# Design review: an antibody Fv against Topors

The target was the E3 ubiquitin-protein ligase Topors from Strigidae.

Target sequence: MATEPGNRCPICLDSWDDAAYVMPCVHRFCYRCILRWAETKPECPLCKRRVQSIVHSVRADDDFEEVVIGPSGLAPASAEKHVGGRPDMKTQSGSL

Starting Fv, numbered sequentially along each chain: VH: EVQLVESGGGLVQPGGSLRLSCAASGFTINVRFIHWVRQAPGKGLEWVASIYAKYGTTYYADSVKGRFTISADTSKNTAYLQMNSLRAEDTAVYYCARSRVSSDSRFAFDYWGQGTLVTVSS VL: DIQMTQSPSSLSASVGDRVTITCRASQSIGNNLAWYQQKPGKAPKLLIYSASSLQSGVPSRFSGSRSGTDFTLTISSLQPEDFATYYCQQGNNYPDLTYTFGQGTKVEIK

Predicted starting complex, target first:
């Protein structure tokens, strides 16, 4: 993160649209870009560390969504919603 | 309200070990980075270690690699710093802090504990 | 590693004075800079994040700015409660997550 942050998505090279953050490395991308990337290669495009999850739809520090990425990266392992500084009870699997 | 409370500091001889705890309330540490930052007497702030508790992913300052281990127990909402092979230069007040998960503030530490003193002396 | 050079190391000022503290990063860090206030015997308190964003609950007399790799904390009118040591701090995650603090600036009242 030594470059000028917040300028462009490293994948599509366009201005940010629906910013998303890879966990745990906290690198920033467009949500669609990193989700598509992680489906085929679950490694961060910038640091090459495994993508464990993607935080997106951030409305506040305590109001965001997280998609857990499986080891193969072909499909998300689960989705979680975080509201009010405490996680909500997980939604039922397949209830997205 | 968000609180972080450190405990476990004390007097220890060089070469000894000590384990610090950072008990969090008002938020879950599961999806947060928790950090340890230390301050030697009369000196500035020095980052020590960080953990992303959900996945157990850790990062360390070079000055403590191989000697210190950060860990978390999300069921107790508590982070720990295991300090081994302690040296006189490890004498400091040890703070725990958190950063935000995402947004433009993700590198800033928005809440800090009040610190616990570790003294390494013969 | 990125070095943060903070200046001055100390200053004396009177209530009502405008106070300026600077940090210089050894390379580009964008806006990834925070400012903290620390009073004796207390934990640091976040004042400014992202170079210029005021943390909730912090008085508006505090402001931050950036010019390239130079960052400035300004107190527009010093108050008695502003005696403290001030630290800048950068975070970097390329490649690994690391954090570096400036050496601190002690603000003393005349």
């Amino acid at each position: 993160m030594a470059t000028e942050p917040g300028n462009r998505c490293p994948i599509c090279l366009d201005s940010w649209d629906d910013a998303a953050y890879v966990m745990p490395c906290v690198h920033r991308f467009c949500y669609r870009c990193i989700l598509r990337w992680a489906e085929t290669k679950p490694e961060c495009p910038l640091c090459k560390r495994r993508v464990q999850s993607i935080v997106h739809s951030v409305r506040a520090d305590d109001d965001f969504e997280e998609v857990v990425i499986g080891p193969s990266g072909l499909a998300p392992a689960s989705a979680e919603k975080h509201v009010g500084g405490r996680p909500d009870m997980k939604t039922q699997s397949g209830s997205l | 309200e968000v609180q972080l409370v450190e405990s476990g500091g004390g007097l220890v001889q060089p070469g000894g070990s000590l384990r610090l705890s950072c008990a969090a309330s008002g938020f879950t540490i599961n999806v947060r980075f928790i950090h340890w930052v230390r301050q030697a007497p009369g000196k500035g702030l020095e980052w020590v270690a960080s953990i992303y508790a959900k996945y157990g992913t850790t990062y360390y300052a070079d000055s403590v690699k191989g000697r210190f281990t950060i860990s978390a127990d999300t069921s107790k909402n508590t982070a720990y710093l295991q300090m081994n092979s302690l040296r006189a230069e490890d004498t400091a007040v040890y703070y725990c802090a958190r950063s935000r998960v995402s947004s433009d503030s993700r590198f800033a530490f928005d809440y800090w504990g009040q610190g616990t003193l570790v003294t390494v002396s013969s | 590693d990125i070095q943060m050079t903070q200046s001055p190391s100390s200053l004396s000022a009177s209530v009502g004075d405008r106070v300026t503290i600077t940090c210089r990063a050894s390379q580009s860090i964008g806006n990834n800079l925070a400012w903290y206030q620390q009073k004796p015997g207390k934990a640091p308190k976040l004042l400014i994040y992202s170079a210029s964003s005021l943390q909730s609950g912090v008085p508006s007399r505090f402001s931050g700015s950036r010019s390239g790799t130079d960052f400035t904390l300004t107190i527009s009118s010093l108050q008695p409660e502003d005696f403290a040591t001030y630290y800048c701090q950068q975070g970097n995650n390329y490649p690994d997550l690391t954090y570096t603090f400036g050496q601190g600036t002690k603000v003393e009242i005349k």

All structures and binding outcomes here were computational predictions, and none was measured.

## 1. Heavy R32Y

Heavy R32Y was predicted to weaken binding greatly relative to the starting design, the first reference. This CDR-H1 arginine had formed a salt bridge with target D61, which a neutral tyrosine cannot do. The variant could not be placed reliably on the target, so its contacts were unknown.

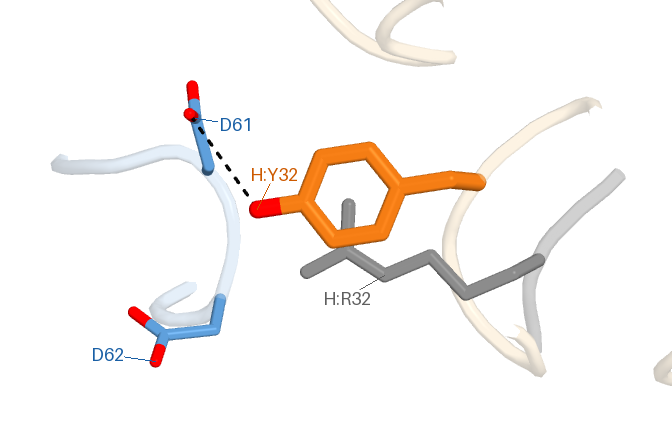
Heavy R32Y beside target D61 and D62, with the old side chain gray, the new one orange and target residues blue. These views use one predicted model apiece and draw its polar contacts as dashes; the text follows the consensus of the predictions, so the two can differ.

## 2. Heavy Y55S

Predicted affinity decreased with heavy Y55S. The CDR-H2 tyrosine had rested against target Q52 and S53 and hydrogen-bonded to S53. Serine was probably too short to do the same, although its position was uncertain.

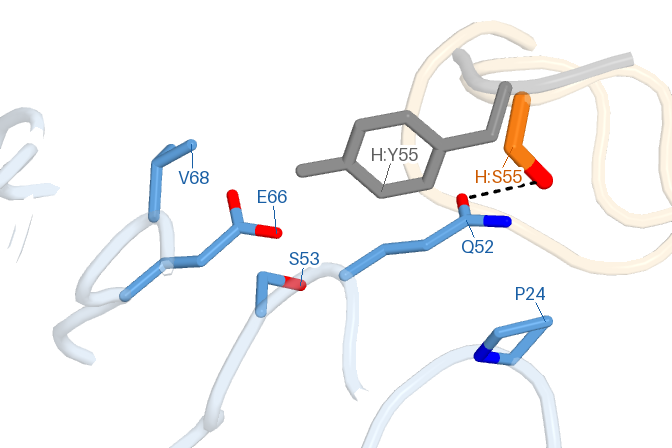
Heavy Y55S with target P24, Q52, S53, E66 and V68.

## 3. Heavy R32Y + R100F

Heavy R32Y + R100F was computed to be unfavorable. Heavy R32 had paired with target D61, while R100 in CDR-H3 had only grazed it. Removing positive charge there may have been costly, but no dependable binding mode emerged to confirm this.

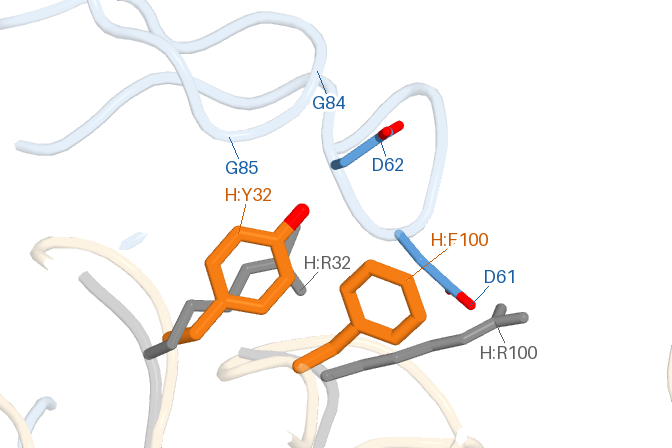
Heavy R32Y + R100F near target D61, D62, G84 and G85.

## 4. Heavy R32Y + V101Y

With heavy R32Y + V101Y, predicted binding was reduced. The pair removed the salt bridge to target D61 and enlarged a CDR-H3 residue that had lain against target F64. The modelled complex was too uncertain to show what either tyrosine did.

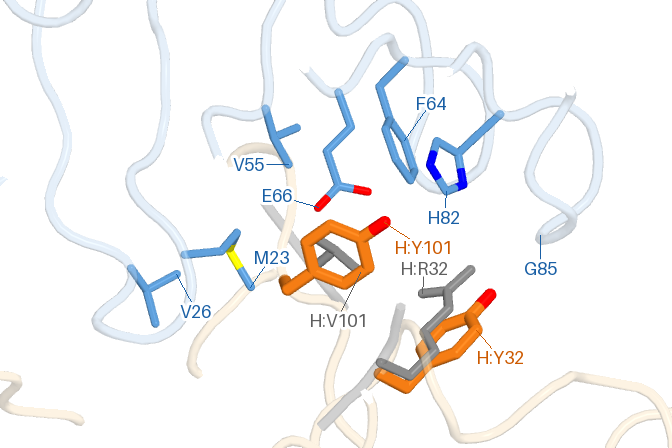
Heavy R32Y + V101Y among target residues including M23, V55 and F64.

## 5. Heavy V101Y

Heavy V101Y alone left predicted binding essentially unchanged and was not kept. Like valine, tyrosine contacted target F64, and its backbone hydrogen-bonded to target D61. New contacts from heavy S103 to target Y21 and from light Y94 to target L46 brought no evident benefit.

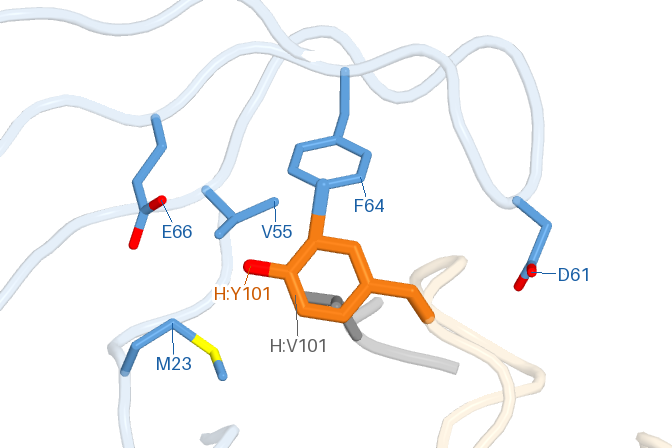
Heavy V101Y with target M23, V55, D61, F64 and E66.

## 6. Heavy R106M

Heavy R106M was predicted to strengthen binding, and this variant became the reference. The CDR-H3 arginine had contacted target Y21 and V26 and hydrogen-bonded to the V26 backbone. Methionine gave up that bond but extended the packing to target M23 and V55.

Heavy F33 also reached target M23, and heavy V101 reached target V58, while heavy D104 lost its salt bridge to target R28. A flexible, uncharged side chain apparently suited this hydrophobic patch well enough to outweigh the polar losses.

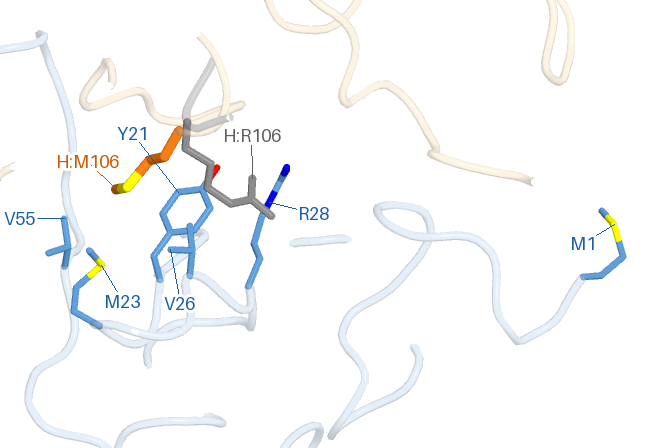
Heavy R106M among target residues including Y21, M23, V26 and V55.

## 7. Heavy Y52R

Predicted affinity decreased sharply with heavy Y52R. The CDR-H2 ring had covered target M23 and P24. A charged group probably fitted poorly against those nonpolar residues, though the variant gave no trustworthy arrangement to inspect.

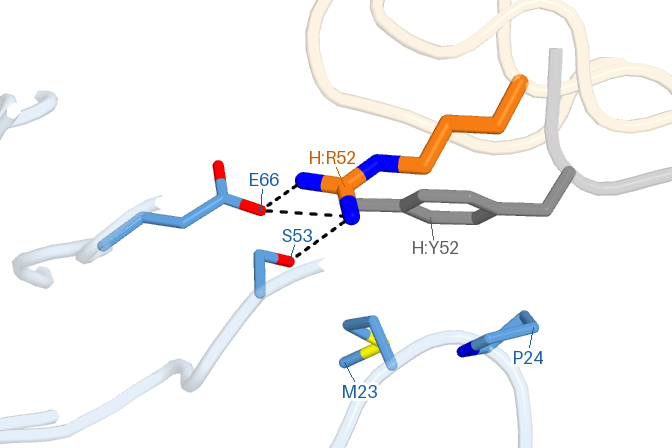
Heavy Y52R with target M23, P24, S53 and E66.

## 8. Heavy V101Y

Heavy V101Y, now alongside heavy M106, was predicted to be helpful and joined the reference. Valine had contacted target V58, D61 and F64. Tyrosine lay against target V55 and F64 and kept the backbone hydrogen bond to D61. Meanwhile, heavy M106 lost contact with target V55, and heavy F33 with target M23.

The same mutation had been neutral in variant 5, so its benefit seemed to depend on methionine at heavy 106.

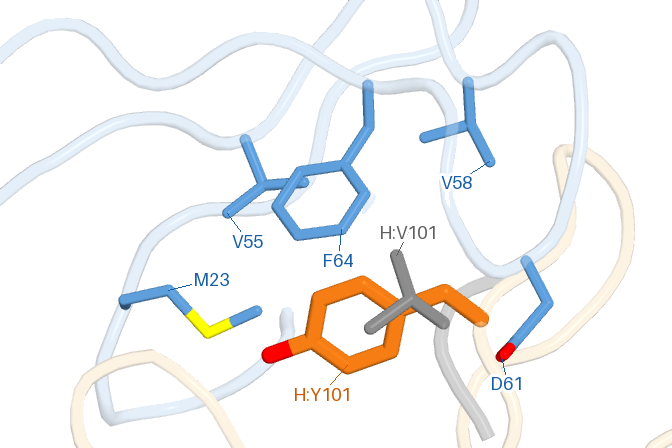
Heavy V101Y with target M23, V55, V58, D61 and F64.

## 9. Heavy T28S + R32Y

Heavy T28S + R32Y was computed to be strongly unfavorable. Heavy T28 had made no lasting contact, whereas R32 had held target D61 through a salt bridge and a hydrogen bond to its backbone. Losing the arginine was the likelier cause, but the variant's placement was unresolved.

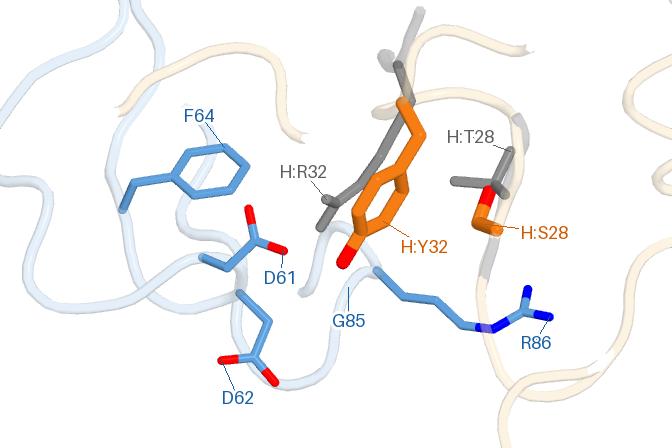
Heavy T28S + R32Y near target D61, D62, F64, G85 and R86.

## 10. Light G30S

Light G30S was predicted to be harmless, without earning a place in the reference. The CDR-L1 glycine had lacked a consistent partner, while serine met target P5 and heavy Y101 gained packing against target D61. These additions seemed to matter little.

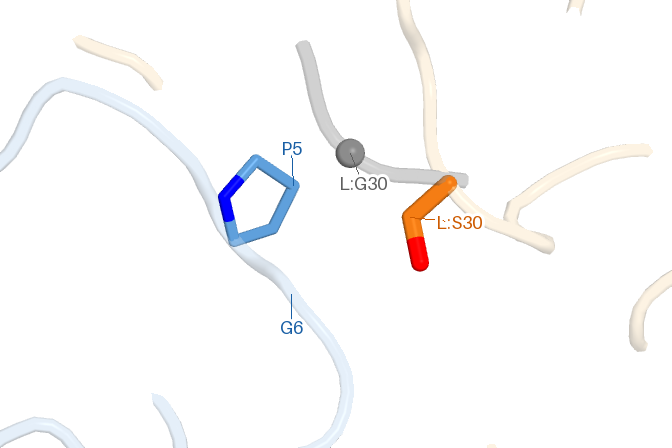
Light G30S beside target P5 and G6.

## 11. Heavy R100F

Predicted binding was about the same with heavy R100F, so the reference stood. Phenylalanine leaned on target D61, which arginine had only brushed. Heavy M106 gained target M23 and V55, while heavy Y101 lost V55 and gained a backbone-to-backbone hydrogen bond with D61. The shifts may have offset one another.

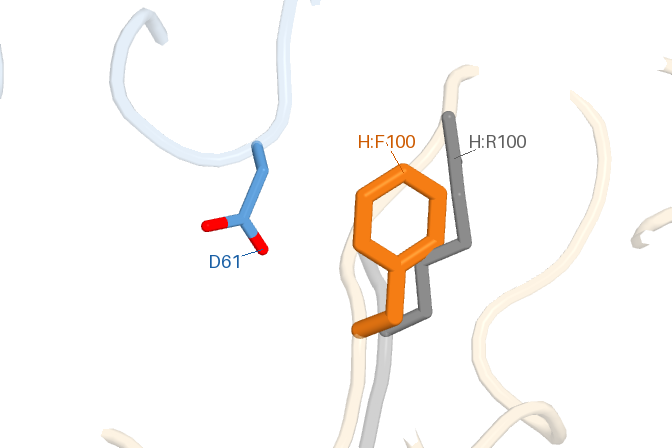
Heavy R100F beside target D61.

## 12. Heavy T28S + light G30S

Heavy T28S + light G30S was computed to be neutral and was not carried forward. Neither original residue had engaged the target consistently. Heavy S28 just skimmed target G85 and P87, and light S30 skimmed target G6 and N7. Heavy F33 regained target M23, to no clear advantage.

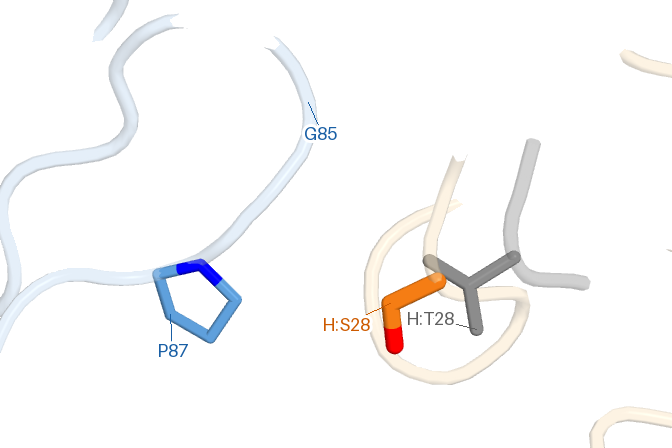
Heavy T28S near target G85 and P87.

## 13. Light N93Y + D96P

Light N93Y + D96P was predicted to be very harmful. In CDR-L3, N93 had hydrogen-bonded to the backbone of target C25 and V26 and rested on target H27, while light D96 had formed a salt bridge with target R49. Tyrosine kept the backbone hydrogen bond to H27 but otherwise bonded to the backbone of target G6, and proline found no stable partner.

Heavy M106 also lost target Y21 and V26, although heavy F107 gained target Y21 and M23 and light P95 gained target H27. The lost polar contacts may have helped orient the Fv, but neither mutation could be blamed separately.

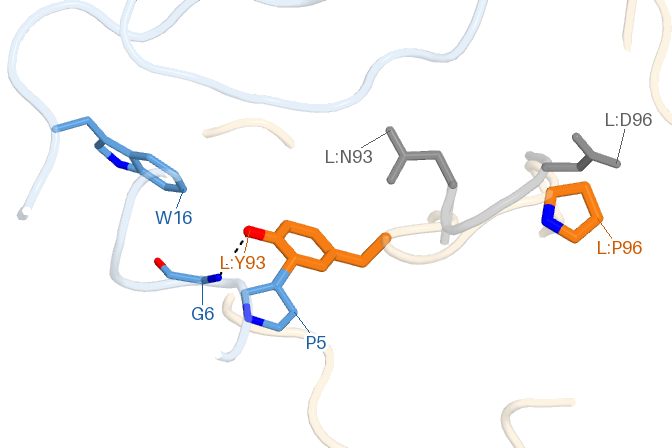
Light N93Y + D96P near target P5, G6 and W16, with the old binder laid onto the new pose.

## 14. Light S50N

Light S50N left predicted affinity effectively unchanged and was not adopted. Neither side chain at this CDR-L2 position made sustained contact with the target.

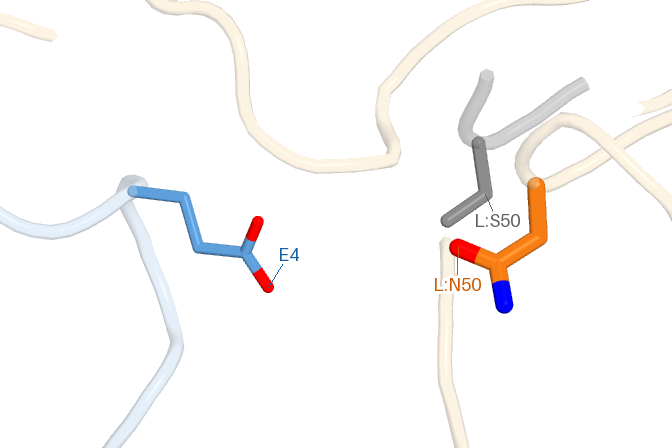
Light S50N with target E4.

## 15. Heavy R32Y + D110A

Predicted affinity increased with heavy R32Y + D110A, and both mutations entered the reference. Heavy Y32 gave up the salt bridge to target D61, kept a hydrogen bond to its backbone and added packing against target F64. Heavy D110 in CDR-H3 had placed a negative charge near D61, whereas alanine made no regular contact. Heavy Y101 lost target V55.

Every earlier variant containing R32Y had retained D110 and reduced predicted binding. Arginine may have been offsetting repulsion between the aspartates, becoming replaceable once D110 was gone. D110A was never tried alone, so the share of each mutation remained unknown.

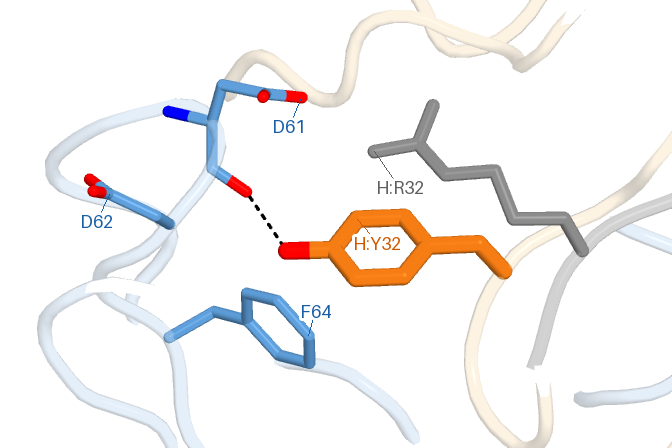
Heavy R32Y with target D61, D62 and F64.

## 16. Heavy Y32N

Heavy Y32N was predicted to weaken binding, so tyrosine stayed. Asparagine, probably too short, maintained neither the hydrogen bond to target D61 nor the contact with target F64. Heavy R98 also lost its salt bridge to D61, and heavy R100 its packing there. New contacts from heavy V31, S102 and Y111 to target F64, Y21 and D61, respectively, apparently did not compensate.

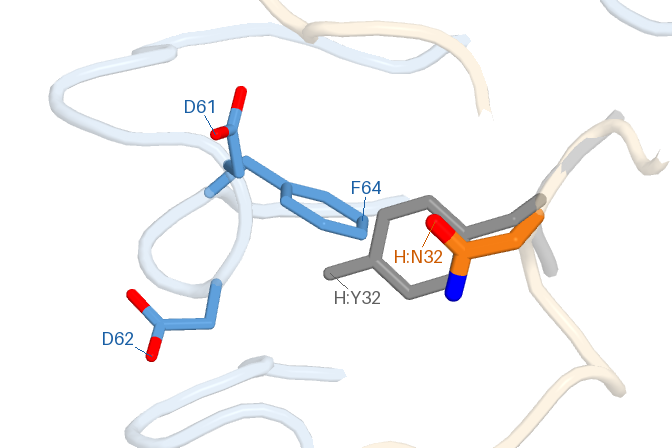
Heavy Y32N with target D61, D62 and F64.

## 17. Light Y94L

Light Y94L made little difference to predicted binding and was not retained. The CDR-L3 tyrosine had made only glancing contact with target A2, T3, H27 and L46, which may explain why it was dispensable. Leucine had no persistent partner, while light L97 gained contact with target V26.

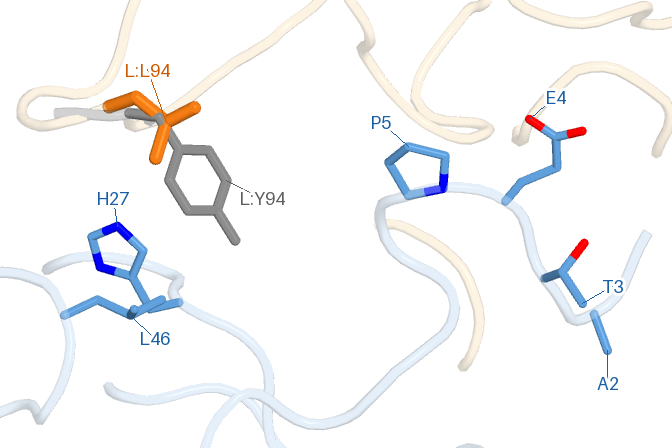
Light Y94L among target residues including A2, T3, H27 and L46.

## Final design

Variant 15 was the best overall, carrying heavy R32Y + V101Y + R106M + D110A. Its predicted binding was greatly improved over the start, and its interface was modelled with moderate confidence.

Final sequence: VH: EVQLVESGGGLVQPGGSLRLSCAASGFTINVYFIHWVRQAPGKGLEWVASIYAKYGTTYYADSVKGRFTISADTSKNTAYLQMNSLRAEDTAVYYCARSRYSSDSMFAFAYWGQGTLVTVSS VL: DIQMTQSPSSLSASVGDRVTITCRASQSIGNNLAWYQQKPGKAPKLLIYSASSLQSGVPSRFSGSRSGTDFTLTISSLQPEDFATYYCQQGNNYPDLTYTFGQGTKVEIK

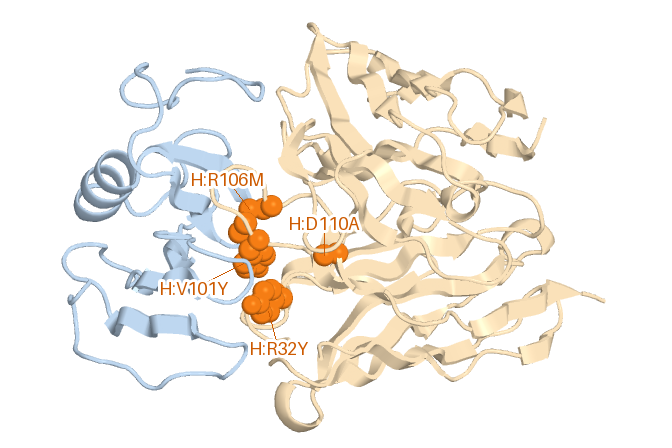
The final complex, with the target pale blue, the binder pale orange and side chains that differ from the start as orange spheres.

## What this target wanted from a binder

The predictions favored nonpolar packing on target Y21, M23, P24 and V26. Methionine at heavy 106 and tyrosine at heavy 52 were each preferred to arginine, with heavy F33 and F107 also covering V26. Beside target Q52 and S53, tyrosine was preferred to serine at heavy 55.

Around target D61 and F64, the predictions favored tyrosine at heavy 101 when heavy M106 was present, and tyrosine at heavy 32 when paired with heavy A110. Heavy R98 still supplied a salt bridge to D61. At the polar sites, the best design kept light N93 on the target C25 to H27 backbone, light D96 opposite target R49, and the untested heavy K54 opposite target E66 and E80.

The predictions argued against removing heavy R32 while D110 remained, shortening heavy Y32, or replacing light N93 and D96 together. The mutations tried at heavy 28 and 100 and light 30, 50 and 94 offered no predicted gain.